# Mutating a minibinder against a winged helix-turn-helix domain

The binder covers a largely nonpolar surface of its target, a winged helix-turn-helix domain-containing protein. An exposed strand edge runs beside a helix, with charged residues around the margins.

Target sequence: MNGYYVLPILHEDRLIGRIDPKMDRKTGVLHINNIYHEKDASMTHRTGKQIASAIEDLGMFLGAKKIETPRTVPEGWRKALKEL

Starting binder, 87 residues: GIAVAAAEIEEEDGELTLKMLVVNSNGEKAYFTLKVPKSISEEEVKKKFDNLLSEIEKWMEEKGFSENAKEIIIEFFNQVKEEFMKQ

Modelled complex:
């Protein structure tokens, strides 16, 4: 992987967060190094599930065999992100 | 729903490949690919990339992205453009 970037996540036309992915082509593991949230981002479980779905879409786009999330994530999204 | 944008730059056998993804809040997906030889001139890369951005913006308009959402996603892809041109 030569390069990828902190990816914007939008909810209802507003930036709510960014994902910092790193694809390990040797293992096929997509490592999510960080998940950032904007100050006014919705911190609900529903939003967390939608973030998790976006990360799954990213994994499919990159050809990942497995997704690993960071140890620290926005608190309101933690429960949903554990289900990845 | 959640809208997301993503990009990946790959190099193989003297070619650079840019793959881009946009997902709208309804889960509809668009994939965009640009493949150029690494020897390509900076001017031609910029032209090809700008044409691709125009296609992406058109797709986002057709899918009902607001002007604010389009601005955010285009800004992200402009950052990808800067990185791609450094390759």

The binder's first strand pairs with the target's strand at Pro8 and Leu10. Its sheet lies against the target's helix around Ala54, Asp57 and Phe61, while its second helix covers the target's Tyr5, Pro8, Leu10 and Leu15.

Nothing here comes from an assay: all structures and effects on binding are a model's predictions. Each variant is compared with the template, the best design so far.

## Valine 4 to leucine

The binder's Val4, in the first strand, rests against the target's Ala54. What mutating it to leucine does to predicted binding is improve it. Leu4 keeps the same partner, and its longer side chain may fill the space beside the target's helix more fully. This variant becomes the template.

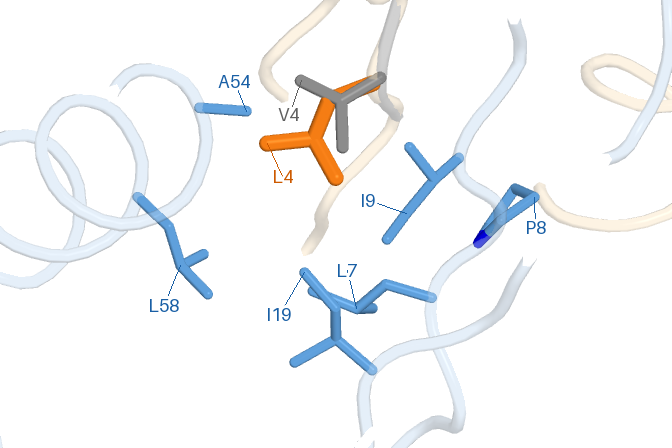
Valine 4 to leucine near the target's Leu7, Ala54 and Leu58, with the old side chain gray, the new one orange and target residues blue. The close-ups each come from a single predicted structure, whose polar contacts are dashed; the discussion ignores those that don't recur across predictions.

## Glycine 1 to leucine

The binder's Gly1 only grazes the target's Leu10, His11, Glu12 and Gln50. Leucine here is a probable wash for predicted binding. Leu1 hydrogen-bonds to the target's Glu12 through its backbone, which requires no particular side chain, and other contacts shift both ways. The template keeps glycine.

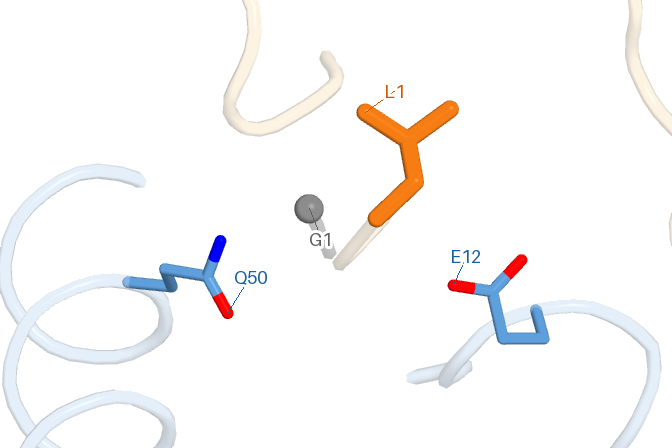
Glycine 1 to leucine, with the target's Glu12 and Gln50.

## Lysine 19 to alanine

The binder's Lys19, in the second strand, lies against the target's Phe61. For the alanine variant, predicted binding probably deteriorates. Ala19 still touches the ring, but a methyl group presumably covers less of it than lysine's long hydrocarbon stem. Lysine stays.

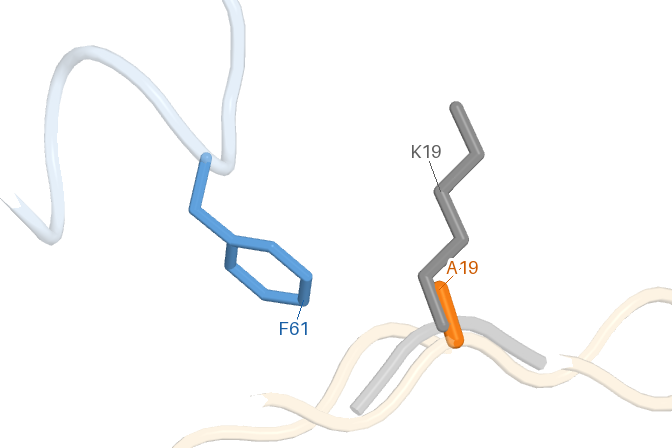
Lysine 19 to alanine, beside the target's Phe61.

## Alanine 5 to phenylalanine and valine 80 to tyrosine

The binder's Ala5 touches the target's Pro8, and Val80, in the second helix, touches the target's Tyr5. Per the model, the two mutations together severely impair recognition. Both rings keep those partners, and Phe5 adds the target's Leu10, but contacts with the target's Phe61, Leu62 and Asp13 are lost elsewhere. The added bulk may displace the binder, though neither mutation can be singled out. Both are discarded.

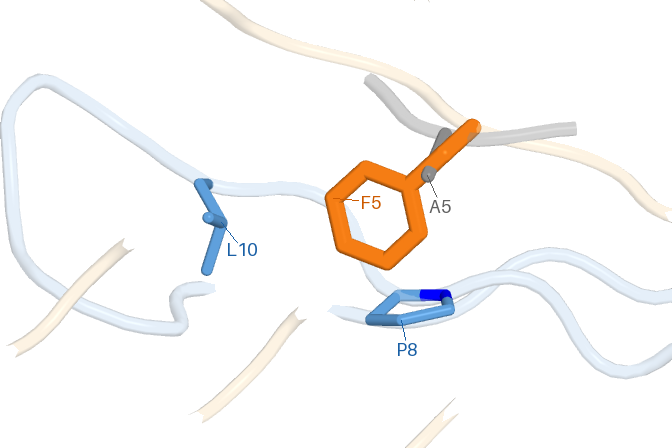
Alanine 5 to phenylalanine, with the target's Pro8 and Leu10.

## Isoleucine 2 to glutamate

The binder's Ile2 nestles among the target's Ile9, His11, Gln50 and Ile51. What glutamate does to predicted binding is reduce it sharply. Glu2 retains only Gln50, probably because a carboxylate is costly to bury against isoleucines. The template keeps Ile2.

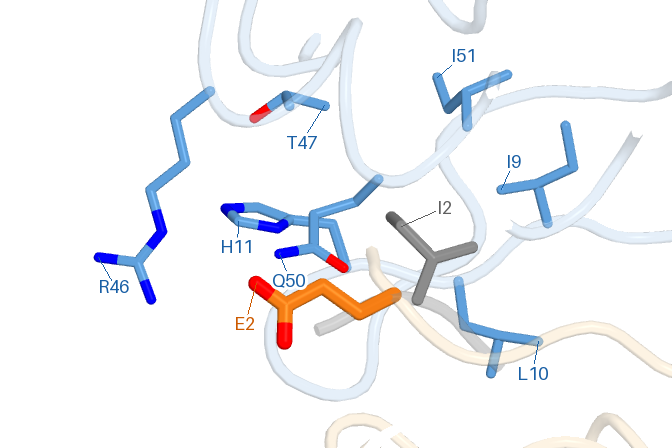
Isoleucine 2 to glutamate, among the target's Ile9, His11, Gln50 and Ile51.

## Alanine 5 to tyrosine

This variant changes only the binder's Ala5, which sits against the target's Pro8. Tyrosine on this surface brings a large predicted impairment. The model cannot place the binder reliably, so there are no contacts to interpret. Together with the phenylalanine variant, this suggests that position 5 has no room for a ring. Alanine stays.

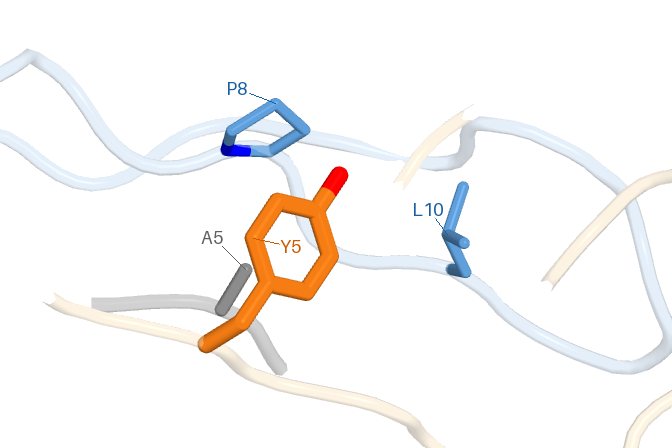
Alanine 5 to tyrosine, near the target's Pro8 and Leu10.

## Lysine 29 to histidine

The binder's Lys29, in the third strand, lies against the target's Asp57 and forms a salt bridge with it. For the histidine variant, predicted binding probably persists unchanged. His29 makes no lasting contact with the target. The salt bridge may be worth little because water competes for both charges, or new contacts along the first strand may compensate. The template keeps lysine.

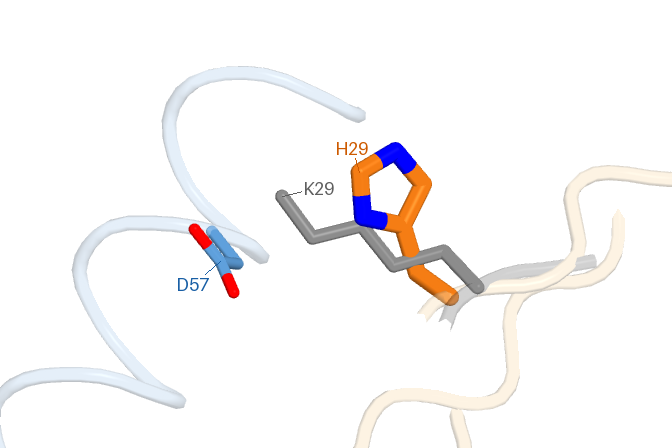
Lysine 29 to histidine, with the target's Asp57.

## Alanine 7 to aspartate and glutamate 11 to tryptophan

The binder's Ala7 brushes the target's Leu7 and Phe61, while Glu11 has no consistent partner. Per the model, this pair of mutations probably impairs recognition. Asp7 meets the target's Tyr5, Trp11 finds no partner, and the binder's Ala5 loses the target's Pro8. Aspartate favors strands poorly and may disturb the pairing, but its effect cannot be separated from tryptophan's. Neither is kept.

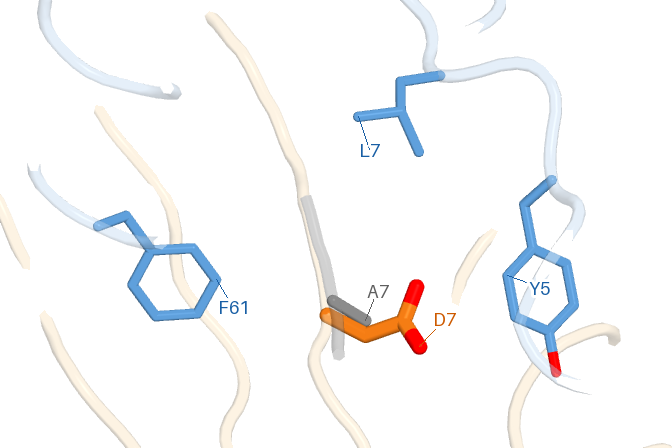
Alanine 7 to aspartate, with the target's Tyr5, Leu7 and Phe61.

## Glutamate 10 to leucine

The binder's Glu10, in the first strand, forms a salt bridge with the target's Arg25. What leucine does to predicted binding is improve it. Leu10 makes only glancing contact with the arginine, so the contacts do not explain the gain. An uncharged residue may simply suit this glutamate-rich stretch of the binder. This variant becomes the template.

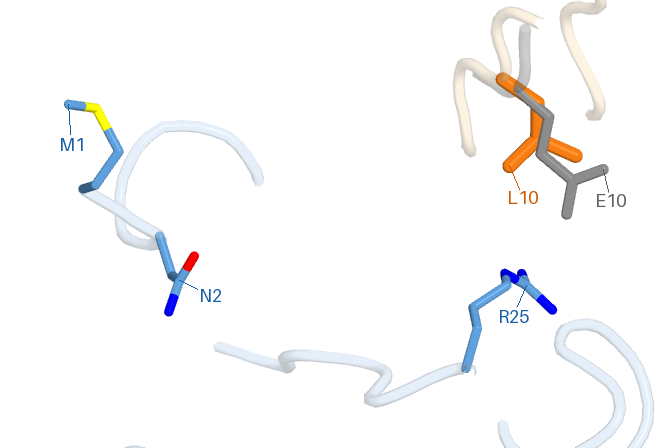
Glutamate 10 to leucine, near the target's Met1, Asn2 and Arg25.

## Leucine 10 to proline

The binder's new Leu10 just reaches the target's Arg25. Proline here means a probable, and severe, impairment of predicted binding. Pro10 touches the target's Asn2, while the binder's Leu4, Ala5 and Ile9 lose the target's Ala54, Pro8 and Tyr5, respectively. Proline has a constrained backbone and no amide hydrogen, so it likely distorts the strand that carries these contacts. Leucine stays.

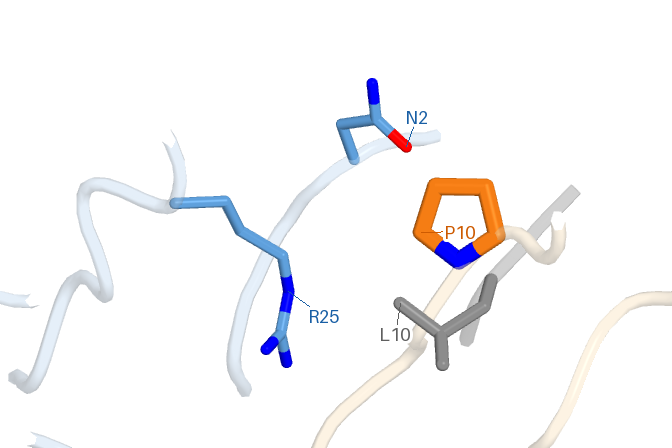
Leucine 10 to proline, with the target's Asn2 and Arg25.

## Leucine 21 to methionine

The binder's Leu21, in the second strand, presses against the target's Phe61. For the methionine variant, predicted binding probably holds steady. Met21 keeps that contact, although the binder's Ala6 loses the target's Leu7. Either medium-sized nonpolar side chain seems able to cover the ring. The template keeps leucine.

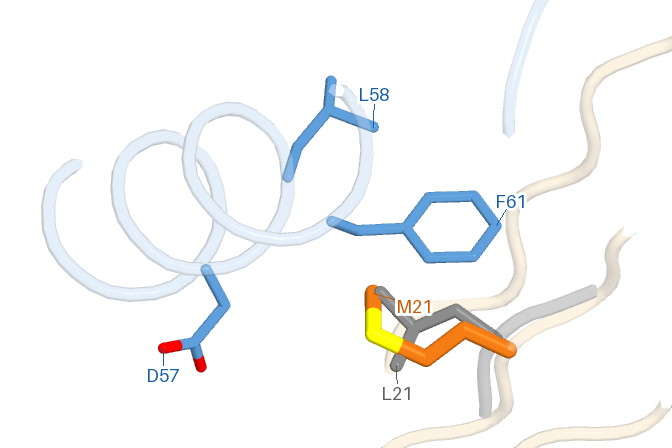
Leucine 21 to methionine, with the target's Asp57, Leu58 and Phe61.

## Phenylalanine 76 to isoleucine and glutamate 83 to serine

In the binder's second helix, Phe76 covers the target's Leu7 and Pro8, and Glu83 lies against the target's Tyr5. Per the model, these mutations together greatly weaken recognition. Ile76 reaches only Pro8, Ser83 hydrogen-bonds to Tyr5, and the binder's Ile72 loses the target's Leu15. Two smaller side chains plausibly loosen the helix's fit, though their shares are unknown. Both are discarded.

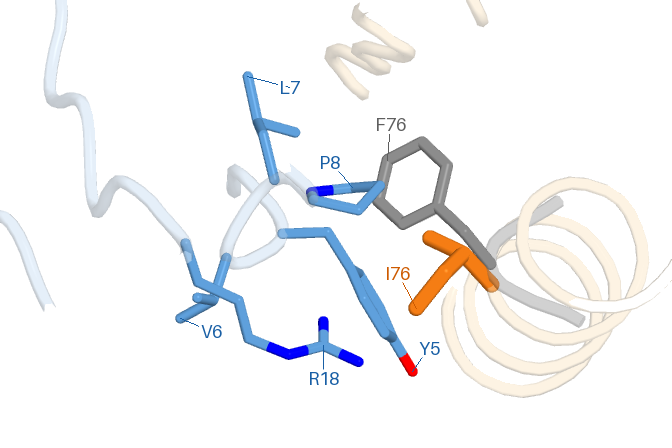
Phenylalanine 76 to isoleucine, with the target's Tyr5, Leu7 and Pro8.

## Alanine 3 to valine and lysine 19 to arginine

The binder's Ala3 pairs with the target's Leu10 through the backbone, and Lys19 lies against the target's Phe61. What this double mutation does to predicted binding is improve it. Val3 keeps the backbone bond and adds side-chain contact with that leucine. Arg19 still covers Phe61 and now hydrogen-bonds to its backbone. Elsewhere, the binder's Leu4 gains the target's Leu58, while Ile73 draws away from the target's Leu10. Either mutation could account for the gain, and both enter the template.

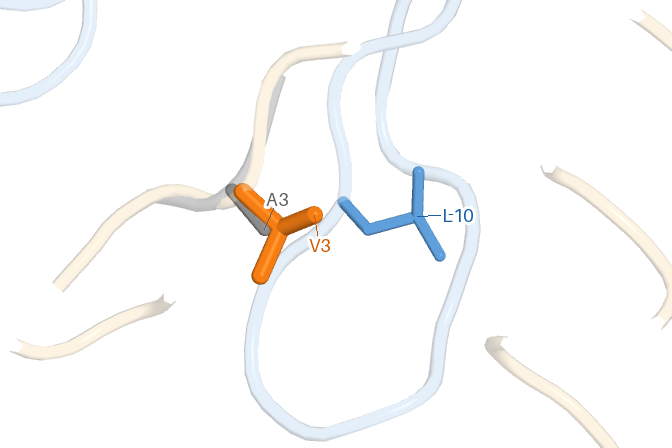
Alanine 3 to valine, beside the target's Leu10.

## Lysine 63 to phenylalanine

The binder's Lys63, in the first helix, has no regular contact with the target. Phenylalanine here is a probable wash for predicted binding. Phe63 finds no partner either, presumably because it is too far away. Lysine stays.

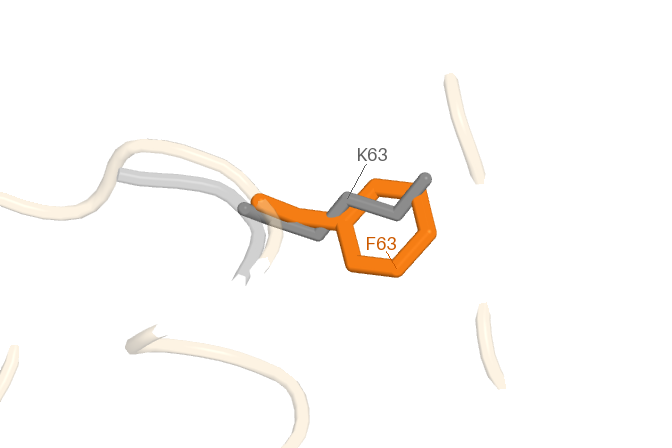
Lysine 63 to phenylalanine, with no target residue close enough to draw.

## Leucine 10 to valine

The binder's Leu10 still only skims the target's Arg25. For the valine variant, predicted binding probably remains as it is. Val10 has no stable target contact, which suggests that this position's value lies in being uncharged and compatible with a strand. The template keeps leucine.

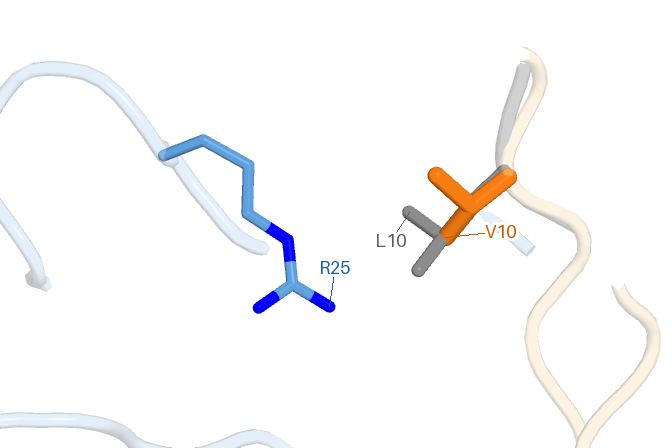
Leucine 10 to valine, near the target's Arg25.

## Valine 23 to asparagine

The binder's Val23, in the second strand, lightly touches the target's Asp57. Per the model, asparagine probably impairs recognition. Asn23 touches Asp57 just as lightly, but the binder's Val3 and Leu4 lose their side-chain contacts with the target's Leu10 and Leu58. Valine may act indirectly, bracing the sheet that positions those residues, and it stays.

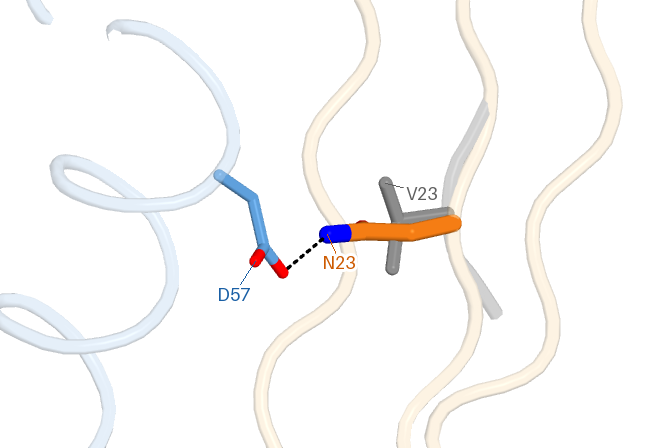
Valine 23 to asparagine, with the target's Asp57.

## Isoleucine 72 to methionine

The binder's Ile72, in the second helix, spans the target's Leu10 and Leu15. What methionine does to predicted binding is reduce it. Met72 holds only Leu10. The first strand also shifts, gaining backbone bonds to the target's Tyr5 and Leu7 but losing contact with its Pro8 and Leu58. Branched isoleucine probably fits between the leucines better than flexible methionine. The template keeps Ile72.

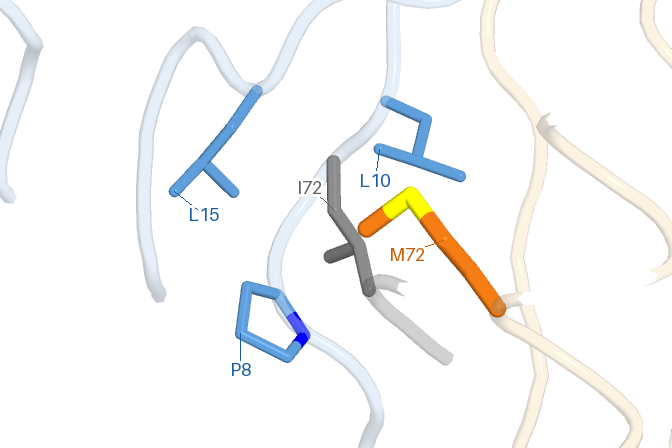
Isoleucine 72 to methionine, with the target's Pro8, Leu10 and Leu15.

## Glutamate 11 to aspartate

The binder's Glu11 has no persistent partner on the target. Aspartate here is a probable wash for predicted binding. Asp11 keeps the charge and likewise makes no lasting contact, so the interface has little reason to change. Glutamate stays.

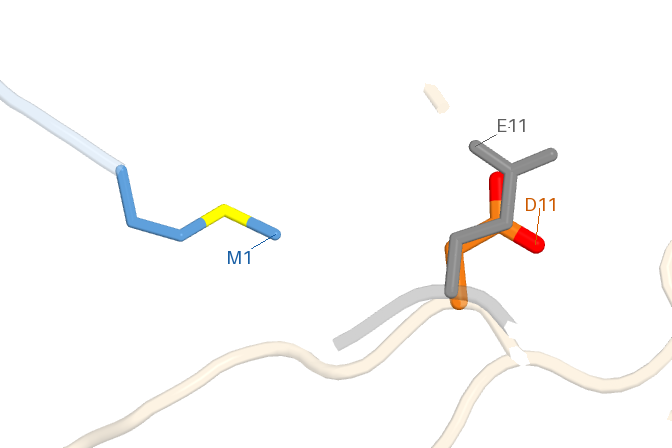
Glutamate 11 to aspartate, near the target's Met1.

## Arginine 19 to glutamate and isoleucine 73 to tyrosine

The binder's Arg19 covers the target's Phe61 and bonds to its backbone, while Ile73 is only marginally in contact with the target's Leu10. For this double variant, predicted binding deteriorates steeply. Glu19 still touches Phe61 but loses the hydrogen bond. Tyr73 contacts the target's Pro8 and Leu10 and bonds to the Pro8 backbone, yet the binder's Val3, Leu4 and Ala5 all lose side-chain contacts. The reversed charge, crowding by the ring, or both could be responsible. Neither mutation is kept.

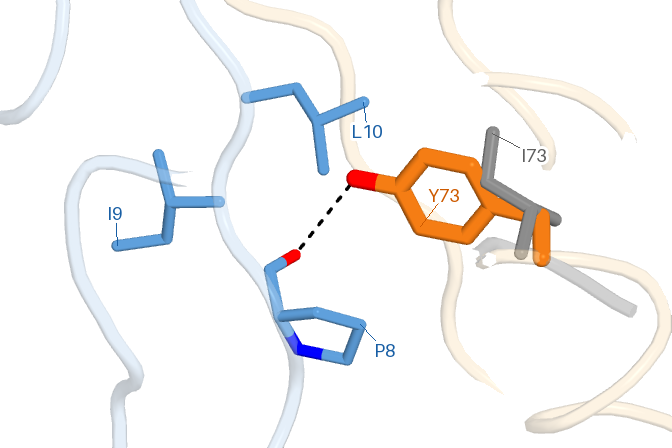
Isoleucine 73 to tyrosine, with the target's Pro8, Ile9 and Leu10.

## The resulting design

The best design carries four mutations: alanine 3 to valine, valine 4 to leucine, glutamate 10 to leucine and lysine 19 to arginine. It is predicted to bind far better than the starting binder, and its interface is modelled with confidence.

Final sequence: GIVLAAAEILEEDGELTLRMLVVNSNGEKAYFTLKVPKSISEEEVKKKFDNLLSEIEKWMEEKGFSENAKEIIIEFFNQVKEEFMKQ

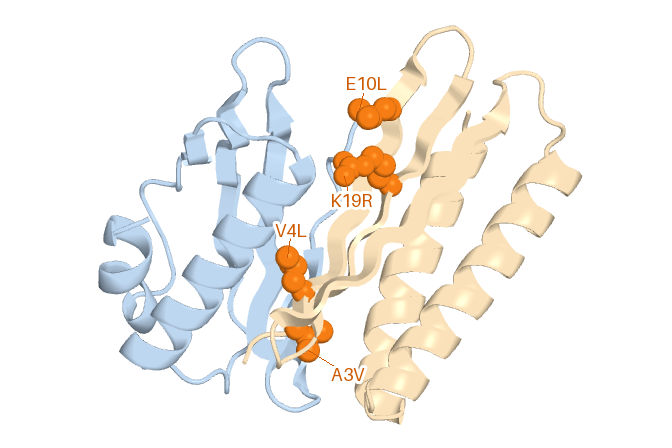
The final complex, with the target pale blue, the binder pale orange and side chains that differ from the start as orange spheres.

## What this target wants from a binder

The predictions favor an intact first strand paired with the target's strand edge and carrying closely fitted nonpolar side chains. Binder position 2 suits isoleucine, against the target's Ile9 and Ile51. Position 4 suits leucine, against the target's Leu7, Ala54 and Leu58. Position 5 should stay small over the target's Pro8, and position 10 does well with leucine or valine.

Over the target's Phe61, the model favors leucine or methionine at binder position 21 and a long, positively charged side chain at 19. Arginine there and valine at 3 are supported only as a pair, and valine at 23 appears to brace the sheet. In the second helix, the favored arrangement keeps Ile72 on the target's Leu10 and Leu15, Phe76 on its Leu7 and Pro8, and Val80 and Glu83 on its Tyr5, although only Ile72 is tested alone.

The predictions argue against burying a charge at binder position 2, or placing a ring at 5, proline at 10, alanine at 19 or asparagine at 23. The salt bridges from positions 10 and 29 appear dispensable, and additional contacts offer no predicted benefit in the variants whose first strand loses its close fit.